The starting design is a 91-residue minibinder that lays its fourth strand alongside a strand of its target, a luciferase-like monooxygenase from Halobacteriales. All structures and binding outcomes here are computed, not measured.

Target sequence: MVAVNAVAGETDEAAARRRAVAEASFQRLARGEAGTTPDVEEAIDELGGVPEPTPETLDPDEWPRAISGSPDTLAGLLDQLADRVGVEEVMIQHVVPDHETALDSHARIAAGVGLDGRA

Starting binder sequence: SKTIRTKKGNVITFEDMGEYMVVDVRFAETGIFISLPILPLRSPKVRFDPNEFKRLFRRFLDLALGERESEEEREEILDIIAEELKEFFSR

Predicted starting complex, target first:
Amino acid sequence: MVAVNAVAGETDEAAARRRAVAEASFQRLARGEAGTTPDVEEAIDELGGVPEPTPETLDPDEWPRAISGSPDTLAGLLDQLADRVGVEEVMIQHVVPDHETALDSHARIAAGVGLDGRA
Amino acid sequence: SKTIRTKKGNVITFEDMGEYMVVDVRFAETGIFISLPILPLRSPKVRFDPNEFKRLFRRFLDLALGERESEEEREEILDIIAEELKEFFSR
Repeated sequence: MVAVNAVAGETDEAAARRRAVAEASFQRLARGEAGTTPDVEEAIDELGGVPEPTPETLDPDEWPRAISGSPDTLAGLLDQLADRVGVEEVMIQHVVPDHETALDSHARIAAGVGLDGRA
Repeated sequence: SKTIRTKKGNVITFEDMGEYMVVDVRFAETGIFISLPILPLRSPKVRFDPNEFKRLFRRFLDLALGERESEEEREEILDIIAEELKEFFSR
């Protein structure tokens, strides 16, 4: 099993907006700062803009700090990472502002990898 | 959903989605919010190892919390989640 920081959205662009929360949180931690998890708009403000969507092909020489994508894009990214380390199971780690965002993202990831969620 | 509160008041929420479980942790003192599931990619059934899970998630907790939570509280959170996931994946 491998751990991956990831977030899904309806599109690659929507997911990248959500990933801003994790990116801003990592910047805060790098500065030695603690605090409440920001919402998406606060995170984008702190970063100075919306992050670029995660490329569909990952750099084979780096383990990404956080990835994002539509269900299909993110499923492909997760396959690349699972192949790299030879595992069949992924632990998804979300840094998101609330439970509803977490549920929506997890449902989109599950759909992308072919799991039946609640209808 | 199922909610468990730690001795220090941190809140762990479990949402059973059928083929996967969503686990949220909200830290009372800081308001930090973390969510995770374990997803099978290439197998119809997850082979859940509680010690492997705790090792992986402890690294994430250490990054997210730094020195703000005691080792005892982190271990309580890890044990609570590992037990619920072990039961969930045993079905």

Binder residues Ser35, Pro37 and Leu39 form backbone hydrogen bonds with target His94, Ile92 and Val90. The binder's third strand rests against the target helix bearing His99, Leu103 and His106, while its first helix covers target Met1, Met91 and Phe26. In a loop, binder Arg42 forms salt bridges with target Asp79 and Asp83.

Each trial alters the best design so far, called the parent. Residues belong to the binder unless marked as the target's.

Problem: Suppose Glu15Val/Asp16Glu/Ile38Gln is introduced. What happens to binding?

Solution: It is predicted to weaken, so the parent stays. Val15 gains packing against target Leu103, but position 16 loses its backbone hydrogen bond to target Arg118. Gln38 trades hydrophobic contact with target Met91 for a hydrogen bond to target Glu89, possibly a poor exchange, though no change is tested alone.

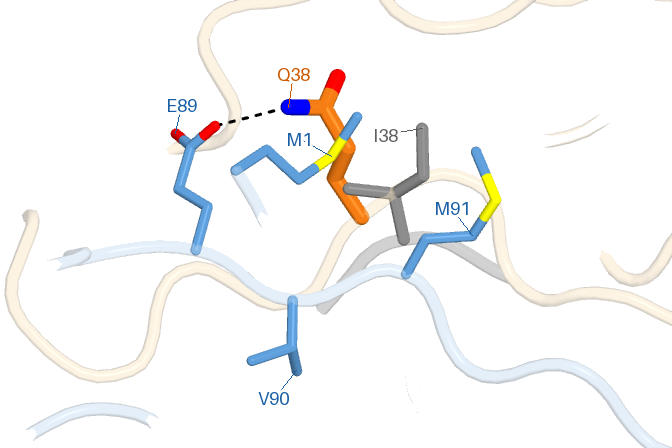
Ile38Gln beside target Met1, Glu89 and Met91, with the old side chain gray, the new one orange and target residues blue. Only one of the repeated predictions is pictured each time, with dashes for its possible hydrogen bonds; the text follows the consensus of the predictions, so the two can differ.

Problem: How does Phe60Leu fare against the parent?

Solution: About equally in the prediction, and it is not kept. The smaller helix residue still touches target Gln93 but no longer Val95, and Leu63 loses contact with target Phe26 and Leu29. These contacts appear to matter little.

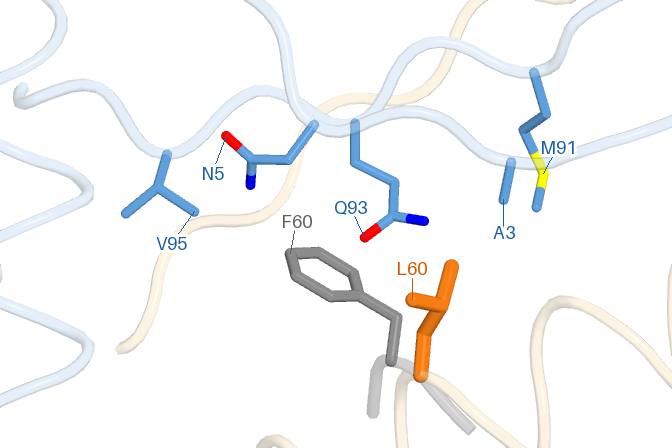
Phe60Leu near target Met91, Gln93 and Val95.

Problem: Is Leu36Ile predicted to gain affinity?

Solution: No, computed affinity is about unchanged, and the parent stands. This fourth-strand leucine only grazes the target, while isoleucine rests against target Met91, with no evident benefit.

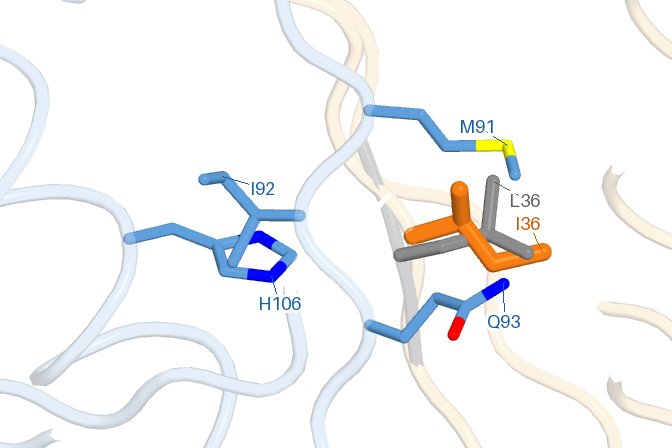
Leu36Ile near target Met91, Ile92 and Gln93.

Problem: Suppose the binder receives Thr13Val/Phe33Arg/Ala64Val. How does binding respond?

Solution: It is predicted to improve, and this becomes the parent. On the second strand, Val13 gains nonpolar contact with target His99. Arg33 gives up the ring's packing against target Val96, Asp98 and His99 and makes a backbone hydrogen bond to target Thr37. Val64 only brushes the target. The credit cannot be divided among the three.

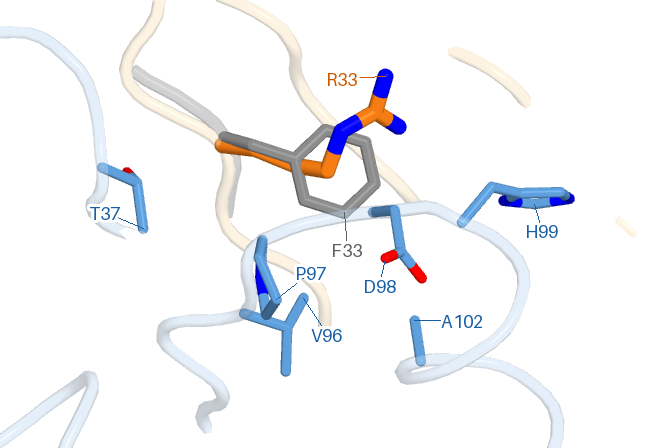
Phe33Arg near target Thr37, Val96, Asp98 and His99.

Problem: How does Arg33Leu/Leu36Lys/Arg42Lys compare with the parent?

Solution: It is predicted to fare worse and is dropped. Leu33 meets target Val96 and Asp98, and Lys36 hydrogen-bonds to target Gln93. However, Lys42 holds only target Asp83, losing both links to Asp79. Arginine's broader charged group may suit this acidic pair better, though the other changes could contribute.

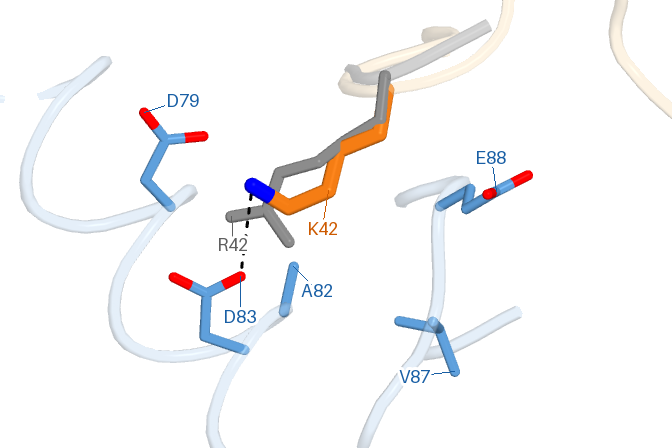
Arg42Lys beside target Asp79, Asp83 and Glu88.

Problem: Does Glu15Thr/Val22His/Pro40Tyr raise predicted affinity?

Solution: No, predicted affinity falls sharply, and the parent stays. In the parent, Glu15 hydrogen-bonds to target His99, Val22 sits against target Leu103 and His106, and Pro40 meets target Leu115. The variant cannot be placed reliably, so crowding by the two larger rings is only a guess.

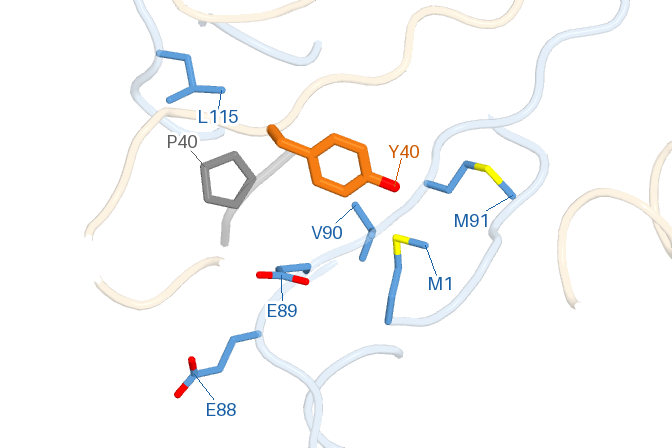
Pro40Tyr, overlaid on the parent's pose, near target Glu89, Val90 and Leu115.

Problem: Suppose Leu63Gln is introduced. What becomes of binding?

Solution: Little change is predicted, and leucine is retained. Both side chains reach target Phe26 from the first helix, suggesting that this position tolerates a polar tip.

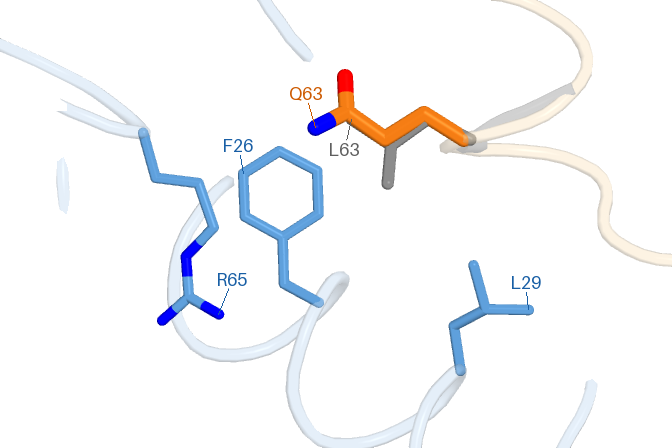
Leu63Gln near target Phe26, Leu29 and Arg65.

Problem: How does Met17Glu/Ser43Asn/Arg68Asn fare?

Solution: Far worse than the parent, by prediction, so it is discarded. Among these loop changes, Asn43 gains a hydrogen bond to target Glu88. Glu17 loses methionine's contacts with target Arg118 and Ala119, and Asn68 scarcely reaches target Ala34. Making the binder more negative may also hurt against this acidic target.

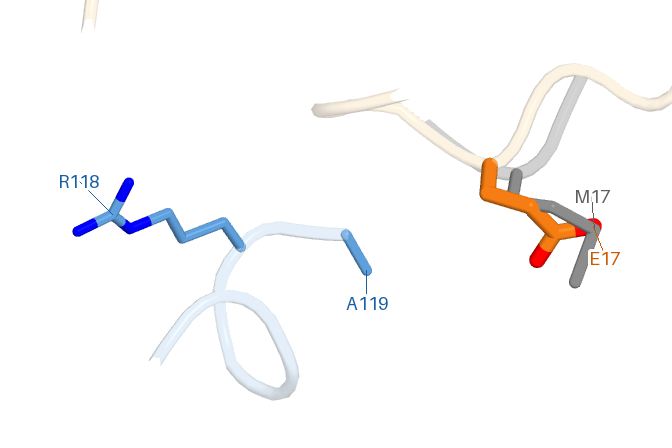
Met17Glu near target Arg118 and Ala119.

Problem: Is Ile34Glu/Val46Thr/Leu63Ala expected to gain affinity?

Solution: No, modelled affinity drops, and the parent remains. Glu34 and Thr46 add hydrogen bonds to target Gln93 and Glu89, respectively, while Ala63 loses target Phe26. The new polar contacts may not repay the loss of hydrophobic surface at three positions.

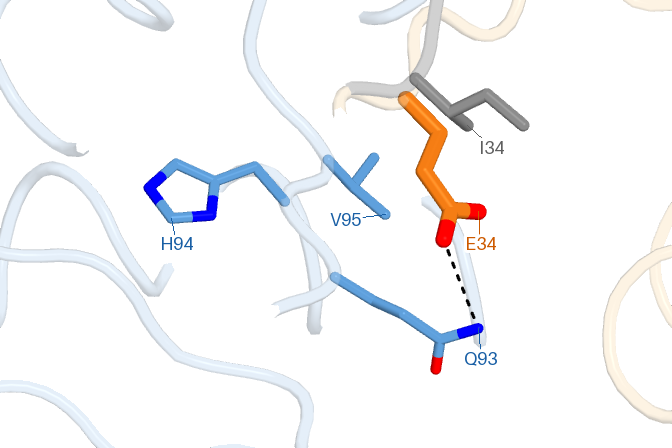
Ile34Glu beside target Gln93, His94 and Val95.

Problem: Suppose the binder carries Glu19Asp/Leu36Pro/Arg47Leu. What happens to binding?

Solution: It is expected to weaken, so none is kept. Asp19 loses a hydrogen bond to the backbone of target Asp116, while positions 36 and 47 keep their contacts with target Met91 and Glu89. Proline lacks a backbone NH and may unsettle the fourth strand, but its effect is not isolated.

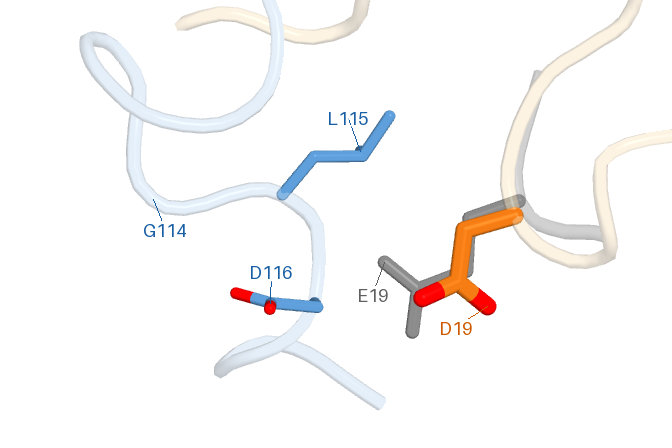
Glu19Asp near target Gly114, Leu115 and Asp116.

Problem: How does Asp24Val measure up to the parent?

Solution: It fares better in the prediction and becomes the parent. This third-strand position gives up its hydrogen bond to target His99 but still lies against that residue. A small hydrophobic group may suit the spot because it avoids the cost of partly burying a charge.

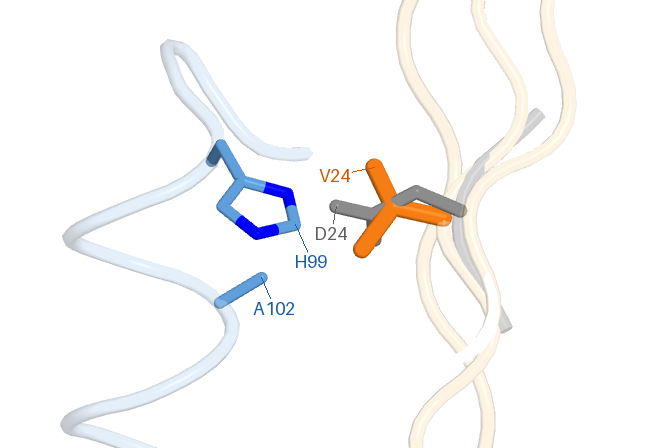
Asp24Val beside target His99 and Ala102.

Problem: Is Pro37Ser a predicted gain-of-affinity change?

Solution: No, it greatly reduces computed affinity, and the parent stays. Proline pairs with the backbone of target Ile92 and nestles against that residue and target His106. The variant has no dependable bound arrangement, so no new contacts are available to explain the drop.

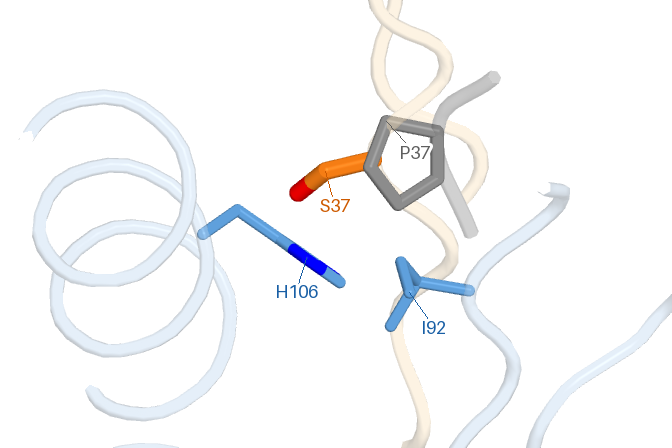
Pro37Ser, overlaid on the parent's pose, beside target Ile92 and His106.

Problem: Suppose Thr3Val is introduced. How does binding respond?

Solution: It is predicted to weaken greatly, so threonine stays. Neither residue makes lasting contact with the target from the first strand. Elsewhere, Arg42 loses its salt bridge to target Asp79, and packing against target Val96 and Glu88 diminishes, but the contacts do not reveal why.

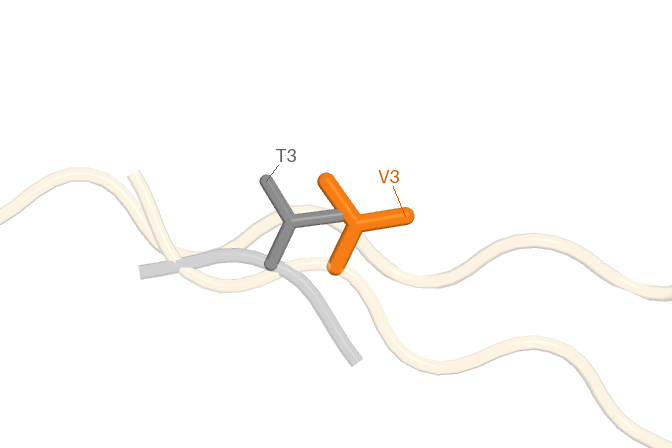
Thr3Val, with no target residue close enough to draw.

Problem: How does Val24Ile fare beside the parent?

Solution: Far worse in the prediction, and valine is retained. Valine rests against target His99, whereas the variant finds no convincing placement. One extra carbon may be too much for a site that accommodates the shorter valine and aspartate.

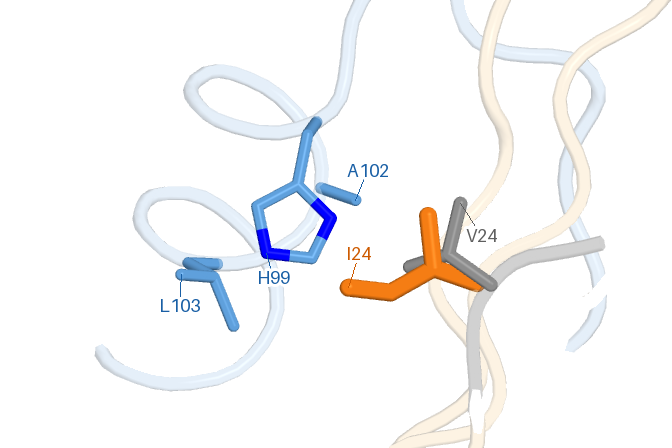
Val24Ile, overlaid on the parent's pose, near target His99, Ala102 and Leu103.

Problem: Does Leu56Phe increase modelled affinity?

Solution: No, modelled affinity declines, and the change is dropped. This helix position keeps target Met1, Val2 and Ala3 and adds a backbone hydrogen bond to target Gln93, but loses target Met91. The flat ring may fit this patch less well than leucine.

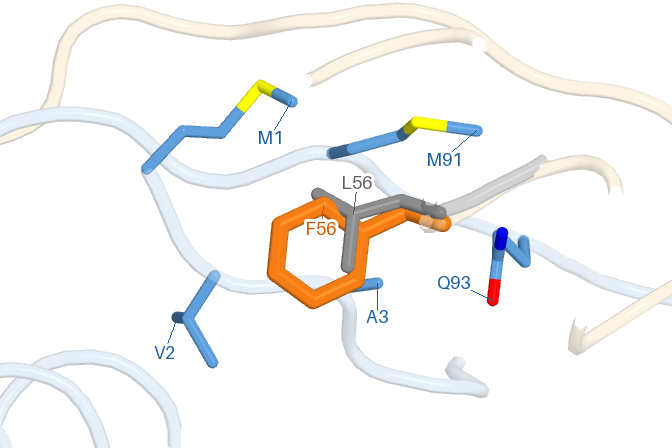
Leu56Phe among target Met1, Val2, Ala3, Met91 and Gln93.

Problem: Suppose Pro37Ser/Ser43Arg/Asn51Asp is introduced. What happens to binding?

Solution: It is predicted to improve greatly, giving a new parent. Ser37 keeps the backbone bond to target Ile92 and adds a hydrogen bond to target His106. Where Ser43 simply touched target Glu88, Arg43 forms salt bridges with target Glu88 and Glu89. Position 51 has no stable target contact before or after. Since Pro37Ser alone does so poorly on the same parent, one or both companions make the difference, plausibly Arg43 through its complementary charge.

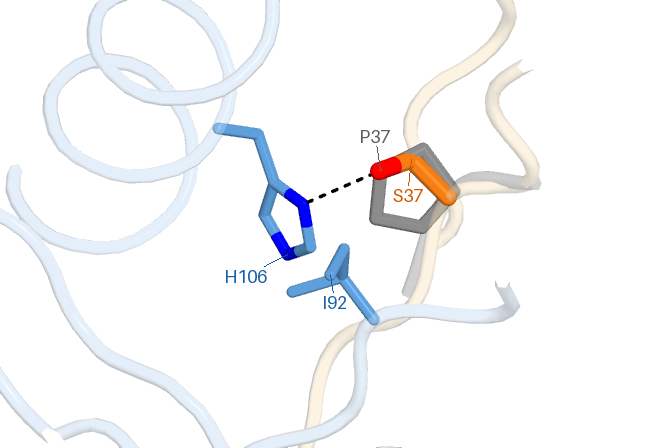
Pro37Ser beside target Ile92 and His106.

Problem: How does Met17Gly/Glu19Val/Arg68Ser compare with the parent?

Solution: It is predicted to fare about equally and is not adopted. Val19 removes a negative charge near target Asp116 and meets target Leu115, but Tyr20 loses that same leucine, perhaps cancelling any gain. Positions 17 and 68 only skim the target in either design.

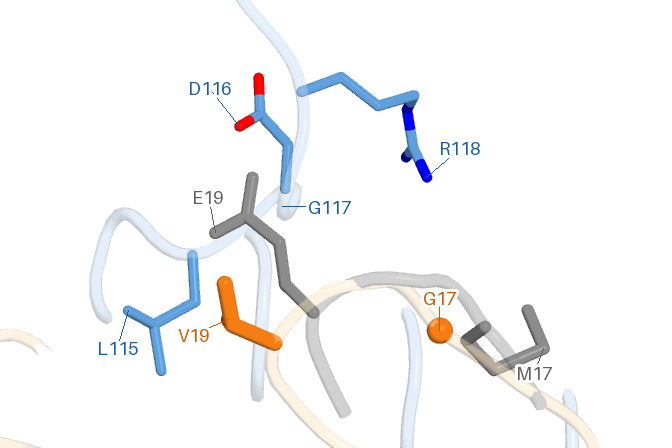
Glu19Val and Met17Gly near target Leu115, Asp116 and Arg118.

Problem: Is Glu15Asp/Leu36Phe/Leu39Met predicted to gain affinity?

Solution: No, computed affinity is about the same, and the parent stands. Asp15 preserves the hydrogen bond to target His99, and Phe36 adds contact with target Met91 and Gln93. Met39 keeps the backbone bond to target Val90 while exchanging target Val113 for Leu115. Each change conserves charge or hydrophobic character, which may explain the tolerance.

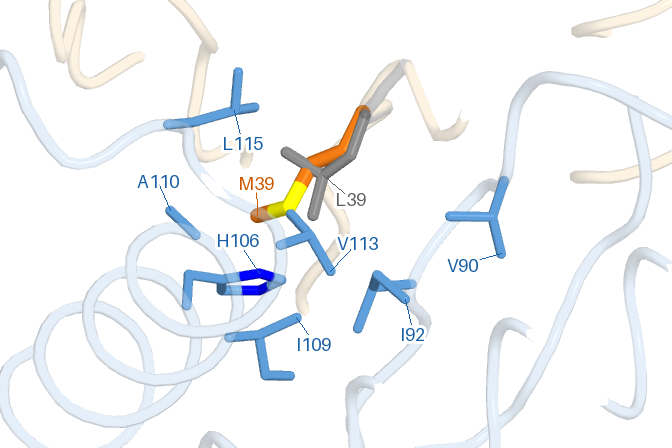
Leu39Met among target Val90, Ile109, Ala110, Val113 and Leu115.

The best design overall carries Thr13Val/Asp24Val/Phe33Arg/Pro37Ser/Ser43Arg/Asn51Asp/Ala64Val. It is predicted to bind far better than the start, with a confidently modelled interface.

Final binder sequence: SKTIRTKKGNVIVFEDMGEYMVVVVRFAETGIRISLSILPLRRPKVRFDPDEFKRLFRRFLDLVLGERESEEEREEILDIIAEELKEFFSR

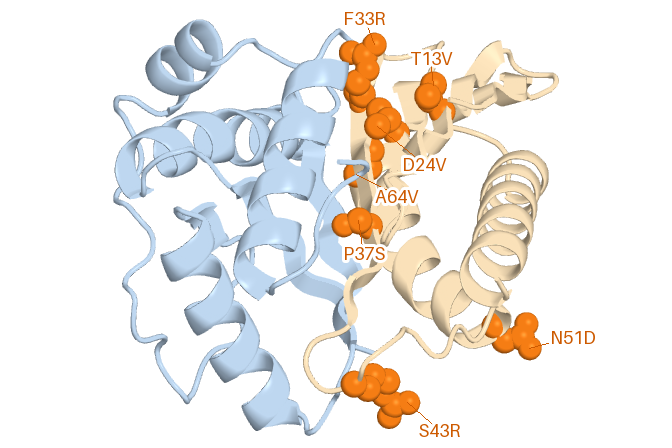
The final complex, with the target pale blue, the binder pale orange and side chains that differ from the start as orange spheres.

The predictions favor a binder whose fourth strand pairs with target His94, Ile92 and Val90 through positions 35, 37 and 39. Hydrophobic side chains surround this pairing: Ile38, Phe53, Leu56 and Phe57 cover the patch at target Met1 and Met91, while Leu39 and Leu41 reach target Ile109, Val113 and Leu78. Against the target helix bearing His99 and His106, the favored design places compact valines at 13, 22 and 24, with hydrogen bonds from an acidic residue at 15 and serines at 35 and 37. Serine at 37 is favored only in the company of Arg43 and Asp51. Arginines at 42 and 43 complement target Asp79, Asp83, Glu88 and Glu89.

There is some latitude for hydrophobic swaps at 36 and 60 and for glutamine at 63. The predictions argue against isoleucine at 24, phenylalanine at 56 and, for unclear reasons, valine at 3. Less firmly, because these changes come in groups, they discourage bulky rings at 22 and 40, proline at 36, polar replacements at 34 and 38, lysine at 42 and a negative charge at 17.